Substitutions in a nanobody against a bacterial lipocalin-like protein

The target, a bacterial lipocalin-like domain-containing protein: MMKELAIVVAGWAVTMCAVAHAQNSKFNGSWKIVNAKSSWSDGNYPKNMSLAIDLVFTEEQLTYHSVNDTNKDKPASVSFTAGIGGKAFPLSGSPRYNQVTLKKISDNEFELLELKDGDVIVGALWMFSQDGKHLVRWGVGKSPEGKSKAYIEYFDRQ

The starting nanobody: QVQLVESGGGLVQPGGSLRLSCAASGSINSDSIFGWYRQAPGKQRELVAHIFGGNPINYADSVKGRFTISRDNAKNTVYLQMNSLKPEDTAVYYCNEIGFTRRSSVPTIRGFTTSWGQGTQVTVSS

Co-folded model of the target and the binder:
């Protein structure tokens, strides 16, 4: 129908669909690591750790960007855009892994794997608080020698 | 898959103690993280403590100094010793395991597993 200009009605319907996407989008934003709550199993967690993460969820994917500037002279950045169905996608900025999988487990929980050429290097769970203000991630990573290291890292939303 | 069974919950007065056990069976390895989580009615499941390789790696602030996580590798059992219990500790307590699984030559997304127990009720009441 020409009067409906499906564009205008579709525009409002798109707005309604955007509200439906809000379930994951409540986790969108900037997140900062909380050193006092975070730890590594080897005892080497830096007291001055400075790590920030930016998250942009849609219904079907996450765009992720992190900056670790604990060493202000040599900041490290990691980026990816991944679907939430568990398929592998490219990851940039890491010498240890070049792919990521992200799988939505529940309304507030995700499984993340980081891979090098298909080999699993890190596996982790992410749990967001229902109010969208806190994130904890915990997991295990492998060294090149095959030794495992566990970690737990807390983030607060800015 | 790892199968987890919690036990040791019950009713206890404030200031009392309980020891929870999590018996693990199935394909277990030393590279797994075990954890205790709890969920009060109407609330989200929250972390209590994690252990890796026999060493605790994290405690929630609300339980530090009162709760101790430990592991008996010979029995494949993880414990949570809960002392100085408070009414706010009332919850269903769940054991959790995560870790890498060994797979043959092909890398897979299933190289990482997560298992949860059925839970055990802890009630702290006068």
């Amino acid at each position: 129908m020409m009067k409906e200009l499906a564009i205008v009605v579709a525009g409002w319907a798109v707005t309604m669909c955007a509200v439906a996407h809000a379930q994951n989008s409540k986790f969108n934003g900037s997140w900062k690591i909380v050193n006092a709550k975070s730890s590594w199993s080897d005892g080497n967690y830096p007291k001055n750790m400075s790590l920030a993460i930016d998250l942009v969820f849609t219904e079907e994917q996450l765009t992720y960007h992190s900056v670790n500037d604990t060493n202000k002279d040599k900041p490290a950045s990691v980026s990816f855009t991944a679907g939430i169905g568990g398929k592998a996608f490219p990851l940039s900025g890491s010498p240890r892994y070049n792919q990521v999988t992200l799988k939505k487990i529940s309304d507030n929980e995700f499984e993340l794997l980081e891979l090098k050429d298909g080999d699993v290097i890190v596996g982790a769970l992410w749990m967001f608080s229902q109010d969208g203000k806190h994130l904890v991630r915990w997991g295990v990573g492998k060294s090149p020698e095959g030794k495992s290291k566990a970690y737990i890292e807390y983030f607060d939303r800015q | 898959q790892v199968q987890l069974v919690e036990s040791g919950g019950g009713l206890v007065q404030p200031g009392g103690s309980l020891r929870l056990s999590c018996a693990a069976s199935g394909s277990i390895n030393s590279d797994s993280i075990f954890g205790w989580y709890r969920q009060a009615p109407g609330k989200q499941r929250e972390l209590v403590a994690h252990i890796f390789g026999g060493n605790p790696i994290n405690y929630a602030d609300s339980v530090k100094g009162r709760f101790t996580i430990s592991r008996d590798n010979a029995k494949n059992t993880v414990y949570l010793q809960m002392n100085s219990l408070k009414p706010e500790d009332t919850a269903v307590y769940y054991c959790n395991e995560i870790g890498f699984t060994r797979r043959s030559s092909v890398p897979t997304i299933r190289g990482f597993t997560t298992s949860w127990g059925q839970g055990t009720q802890v009630t702290v009441s006068s």

The site lay mostly on the target's β-strands. The binder's CDR3 covered a largely hydrophobic stretch including target Leu113, Val120, Leu125 and Val140, while CDR2 reached target Ser39, Ser41, Ala150 and Tyr154. CDR1 and the framework also made contact, with binder Tyr37 hydrogen-bonded to target Trp138. Residues are numbered sequentially along each chain, without an antibody numbering scheme. All structures and binding effects here were computed rather than measured.

The run began with F112Q in CDR3, where the binder's Phe112 lay against target Leu113, Gly123 and Ala124. The substitution was a large predicted loss for binding, and the variant could not be placed reliably. Glycine and alanine leave room for a ring to lie close to the strand, and a polar amide was probably a poor replacement.

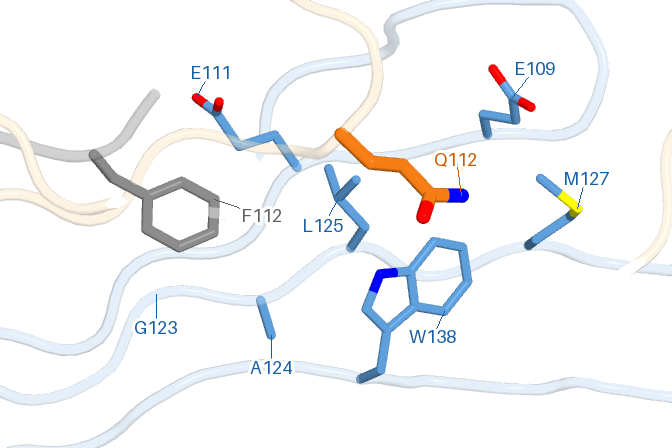
F112Q near target Gly123, Ala124 and Leu125, with the old side chain gray, the new one orange and target residues blue. Dashes in these pictures mark polar contacts in a single prediction; the text follows the consensus of the predictions, so the two can differ.

F100T and F112R came together, again on the starting design. Besides Phe112, this removed the binder's Phe100, which rested on target Val120, Val122 and the stretch from Val140 to Lys142. This variant was predicted to bind the target far worse, and had no trustworthy pose. Both substitutions put polar groups where rings had covered nonpolar surface, but their effects could not be separated.

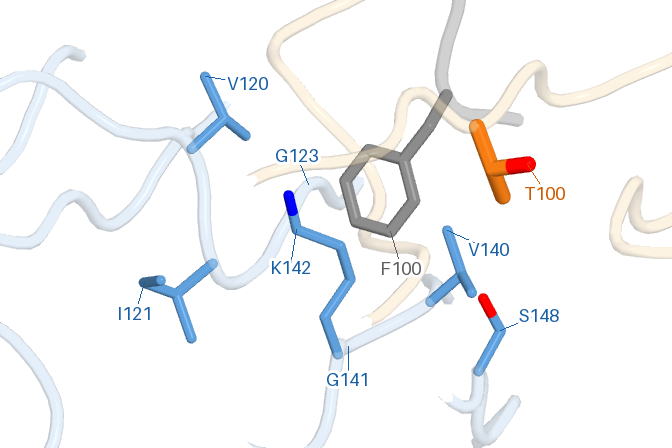
F100T near target Val120, Val140, Gly141 and Lys142.

Next, N58H was paired with F100I, which replaced that same Phe100. In CDR2, the binder's Asn58 had touched target Ile152 and hydrogen-bonded to Tyr154 and the Lys37 backbone. The variant showed improved binding in the prediction and became the running best. His58 gave up the backbone bond but kept the one to target Tyr154, and lay against both that residue and Ile152. Ile100 still covered the target's valines, and binder Arg102 now met target Lys142. A ring at 58 and an aliphatic group at 100 both plausibly suited these surfaces, though neither could be credited alone.

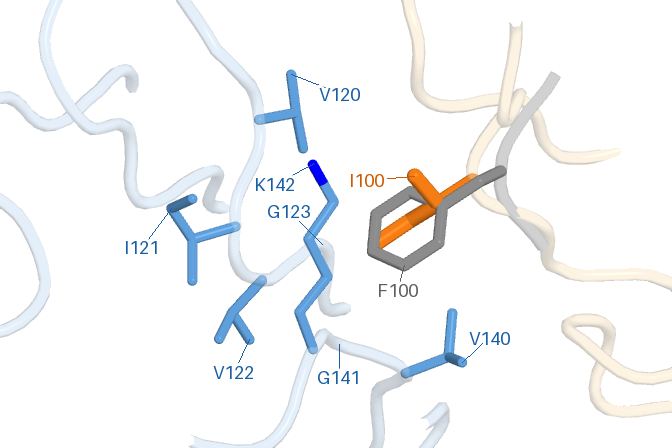
F100I near target Val120, Val122 and Val140.

On this new background, F112H replaced the binder ring that contacted target Glu111, Leu113, Gly123 and Ala124. The binder ended up with much weaker predicted binding, and its position was uncertain. Histidine is flat but smaller and more polar than phenylalanine, which suggested that a ring alone was not enough.

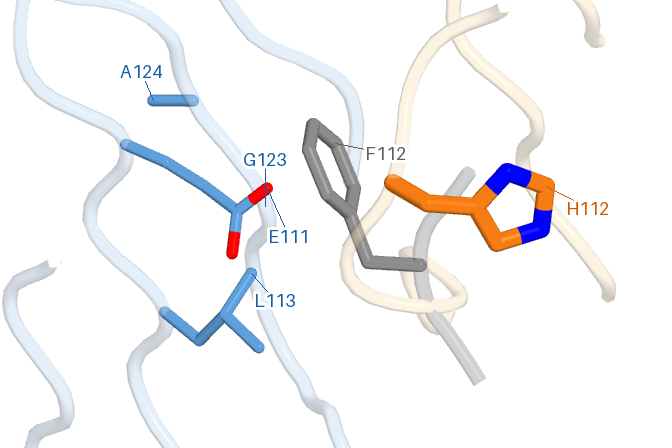
F112H near target Glu111, Leu113, Gly123 and Ala124.

F52Y added a hydroxyl to the binder's Phe52, a CDR2 residue set among target Ser41, Val140, Ser148, Lys149 and Ala150. The predicted strength of binding fell. Tyr52 lost target Val140 and Ser148, and binder Arg102 left target Lys142. The space may have been too snug for an extra atom.

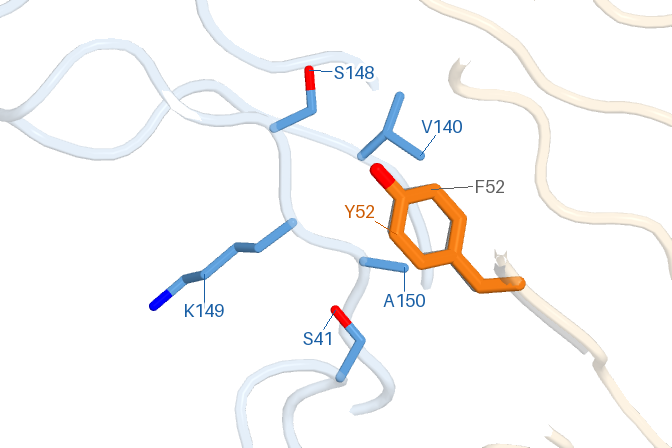
F52Y near target Ser41, Val140, Ser148, Lys149 and Ala150.

I109L altered a CDR3 residue that only grazed target Val120. It was a predicted loss for binding, even though Leu109 reached target Thr101, Leu113 and Leu115. The contacts did not explain this, although isoleucine's β-branch may have helped to shape the loop.

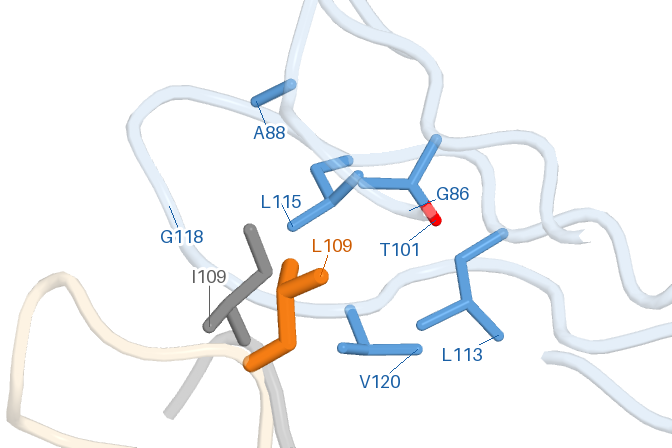
I109L near target Thr101, Leu113, Leu115 and Val120.

F112Q was then tried alongside His58 and Ile100, removing the binder's ring from target Glu111, Leu113, Gly123 and Ala124. This variant was expected to bind far worse than the running best, and no dependable pose emerged. The changes elsewhere had apparently not made this patch any more tolerant of an amide.

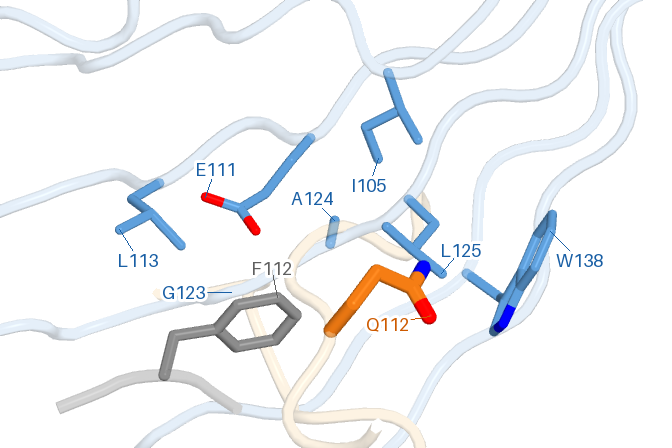
F112Q near target Glu111, Leu113, Gly123 and Ala124.

R102L removed the binder's Arg102, in CDR3, which lay against target Lys142 despite their like charges. The variant showed greatly reduced binding in the model, with no clear placement on the target. Any relief of repulsion was not enough, perhaps because this position preferred a polar side chain.

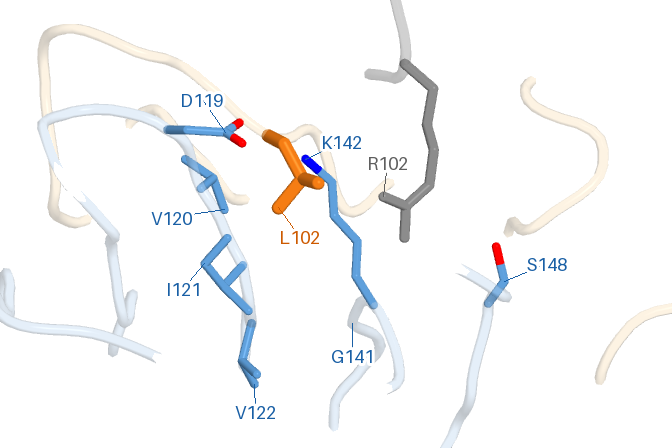
R102L near target Asp119, Val120 and Lys142.

F52W enlarged the binder ring that sat between target Ser41, Val140 and residues 148 to 150. Here the binder ended up binding far worse, by prediction, and could not be positioned with confidence. Together with the tyrosine result, this suggested a space with little room beyond a phenyl ring.

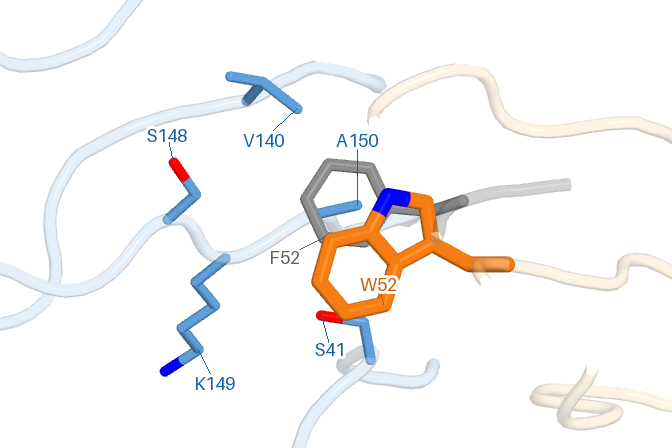
F52W near target Ser41, Val140, Ser148, Lys149 and Ala150.

I109F put a ring where the binder's Ile109 had brushed target Val120. The computed strength of binding dropped sharply, and the pose was unreliable. As with leucine, the β-branch was gone, so an effect on the loop's shape was again possible.

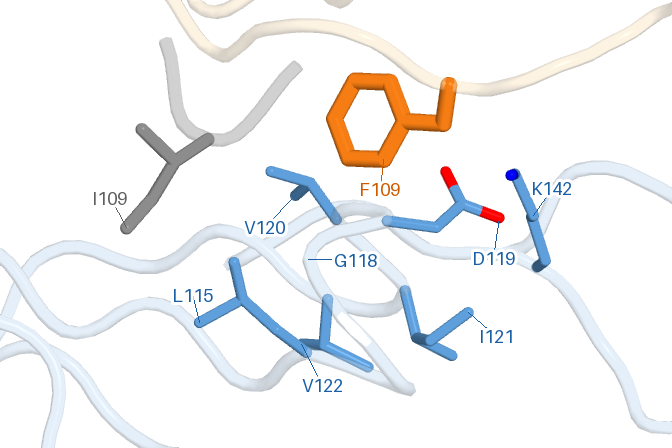
I109F near target Leu115, Val120 and Val122.

I57V shortened the binder's Ile57 in CDR2, which touched target Ser41 and made a backbone hydrogen bond to Ser39. It was a large loss for predicted binding. The pose shifted and Val57 held no lasting contact, while binder Phe52 lost target Lys149 and binder Arg102 lost target Lys142. Valine was probably too small to hold this edge of the interface.

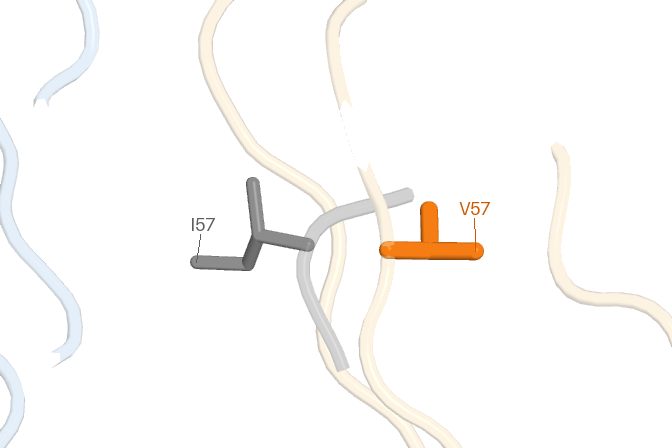
Close-up of I57V in the binder's CDR2.

T108A and F112V were made together in CDR3. The binder's Thr108 had only skimmed target Val120, whereas Phe112 covered target Glu111, Leu113, Gly123 and Ala124. The pair was predicted to bind the target far worse. Ala108 had no stable contact, and Val112 kept the old neighbors except target Ala124. Valine may have been too short for the patch, though a cost from T108A could not be excluded.

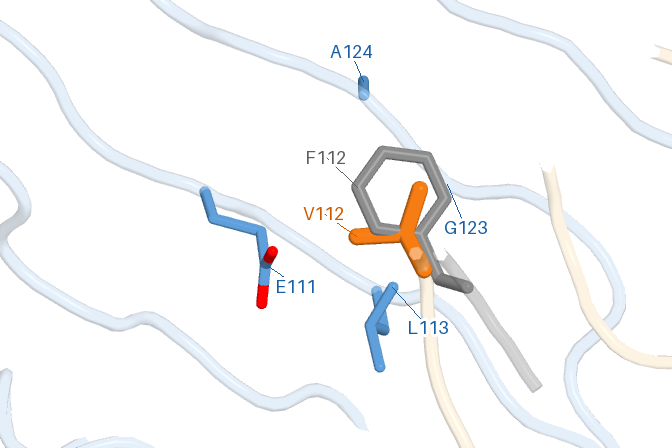
F112V near target Glu111, Leu113, Gly123 and Ala124.

F112R, now alone, placed a positive charge where the binder's ring had met target Glu111, Leu113, Gly123 and Ala124. The variant showed much poorer predicted binding and no credible pose. The nearby glutamate might have offered a salt bridge, but covering the nonpolar surface seemed to matter more.

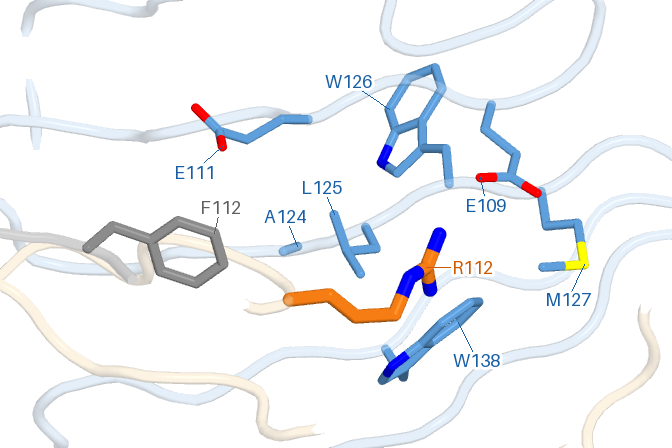
F112R near target Glu109, Glu111, Ala124 and Leu125.

I57F enlarged the binder's Ile57, whose contacts were target Ser41 and a backbone bond to Ser39. The binder ended up binding far better in the prediction, and this became the running best, carrying His58 and Ile100 forward. Phe57 kept both contacts and added target Trp40, Ala150, Tyr151 and Ile152. The pose shifted, so that binder Leu47 gained target Val136 and Trp138 and binder Ile100 gained target Gly141, while binder His50 left target Trp138 and binder Arg102 drew away from target Lys142. The ring probably filled a hydrophobic space that the smaller side chains had left open.

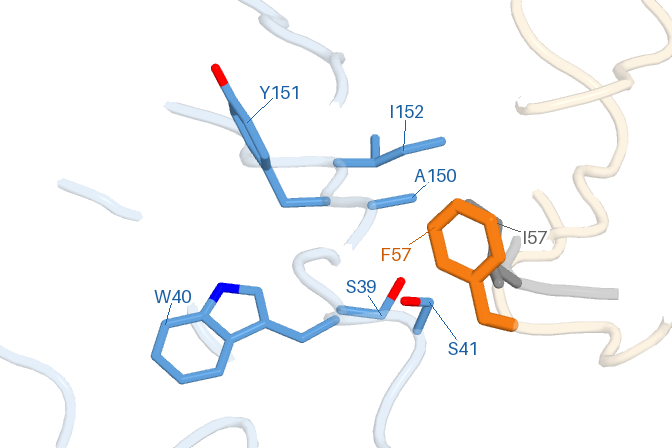
I57F near target Ser39, Trp40, Ser41, Ala150, Tyr151 and Ile152.

F57L exchanged that binder ring, lying on target Trp40, Ser41 and residues 150 to 152, for an aliphatic side chain. The predicted strength of binding shrank greatly. Leu57 touched all the same residues and kept the backbone bond, so its own contacts did not explain the loss. However, binder Leu47 lost target Val136 and Trp138, and binder His50 moved from target Ile152 back to Trp138. A broad, flat ring may have been needed to seat the whole binder.

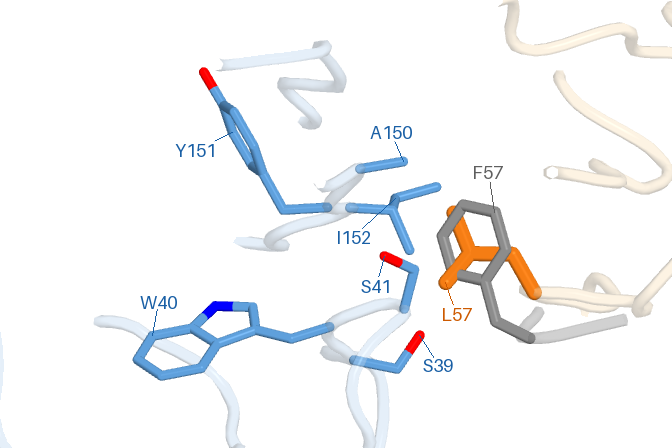
F57L near target Ser39, Trp40, Ser41, Ala150, Tyr151 and Ile152.

R102Q neutralized the binder's Arg102, which by now made only glancing contact with target Lys142 and Gly146. It was about neutral for predicted binding, and the running best kept arginine. Gln102 made no persistent contact. Binder Ile100 traded target Gly141 for Val120 and Val122, and binder His58 packed less closely on target Tyr154. Glutamine may have been tolerated where leucine was not because it is polar, or because the pose had since changed.

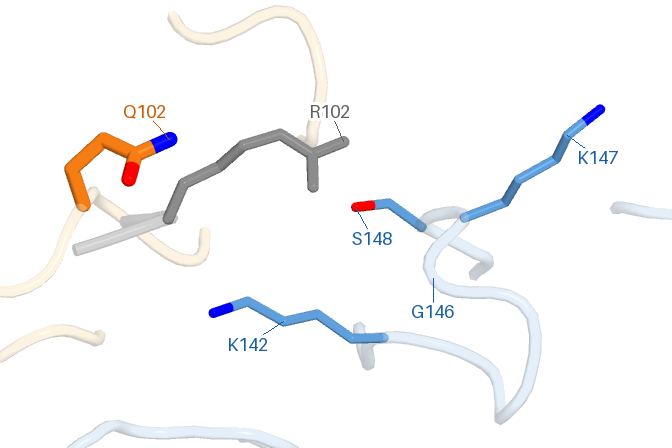
R102Q near target Lys142, Gly146, Lys147 and Ser148.

I33K introduced a charge in CDR1, where the binder's Ile33 sat on target Gly139, Val140 and Ala150. This variant was modelled as binding the target far worse. In a shifted pose, Lys33 formed a salt bridge with target Glu109 and touched Trp138, but binder Leu47 lost target Val136 and Trp138, and binder Phe52 lost target Val140. The nonpolar patch probably could not accommodate a charge, and the salt bridge did not compensate.

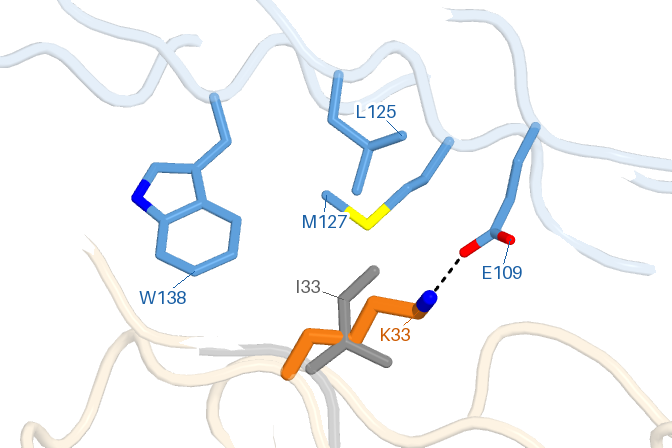
I33K near target Glu109, Leu125, Met127 and Trp138.

H58N restored the original residue in place of the binder's His58, which lay against target Ile152 and Tyr154 and hydrogen-bonded to the latter. The variant showed sharply reduced binding in the prediction. Asn58 retained only target Ile152. Binder Leu47 and His50 both lost that residue and binder Phe57 lost target Trp40, although binder Ile100 gained target Val120 and Val122. This isolated the value of His58 on the Phe57 background, probably as a ring that could both pack and hydrogen-bond.

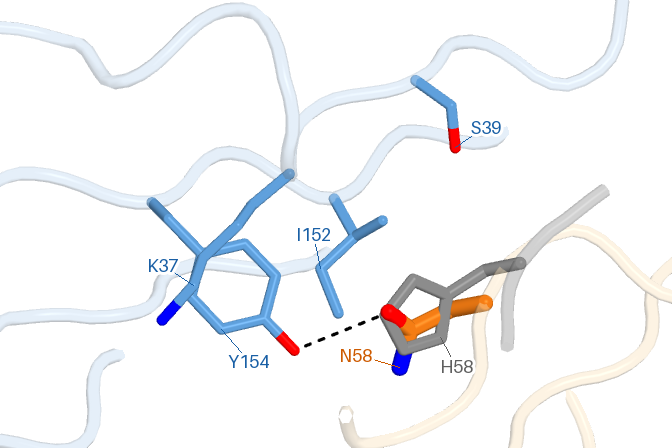
H58N near target Lys37, Ser39, Ile152 and Tyr154.

The best design overall carried I57F, N58H and F100I. It was predicted to bind far better than the starting nanobody, with a confidently modelled interface.

Its sequence: QVQLVESGGGLVQPGGSLRLSCAASGSINSDSIFGWYRQAPGKQRELVAHIFGGNPFHYADSVKGRFTISRDNAKNTVYLQMNSLKPEDTAVYYCNEIGITRRSSVPTIRGFTTSWGQGTQVTVSS

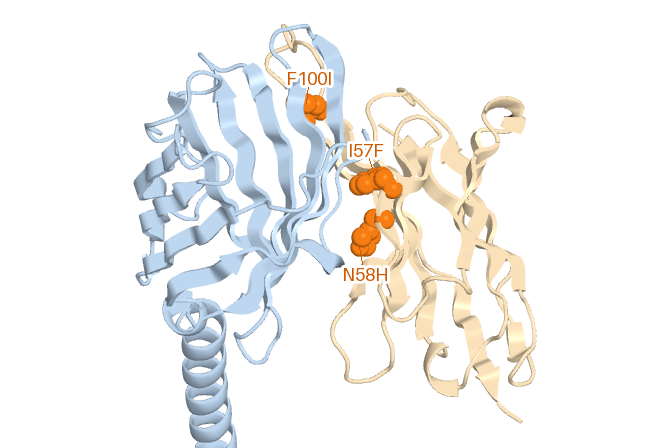
The final complex, with the target pale blue, the binder pale orange and the side chains that differ from the start as orange spheres.

The predictions favored a binder that covered this target's strands with closely fitting nonpolar side chains. They favored phenylalanine at binder position 57, between target Trp40 and Ile152, at 52, against target Val140 and Ala150, and at 112, over target Leu113, Gly123 and Ala124. Histidine suited binder position 58, beside target Tyr154, and isoleucine was preferred at 33 and 109. Binder Ile100 was compatible with the surface around target Val140, though never tested alone, and binder position 102 accepted glutamine as well as arginine in the final pose. The framework's Tyr37, Gln44 and Leu47 also contributed contacts but were never varied.

The predictions argued against polar or charged side chains at binder position 112, lysine at 33, larger rings at 52, smaller aliphatic groups at 57 and leucine at 102. An added contact or salt bridge did not by itself improve predicted binding, and was best judged by what happened to the rest of the interface.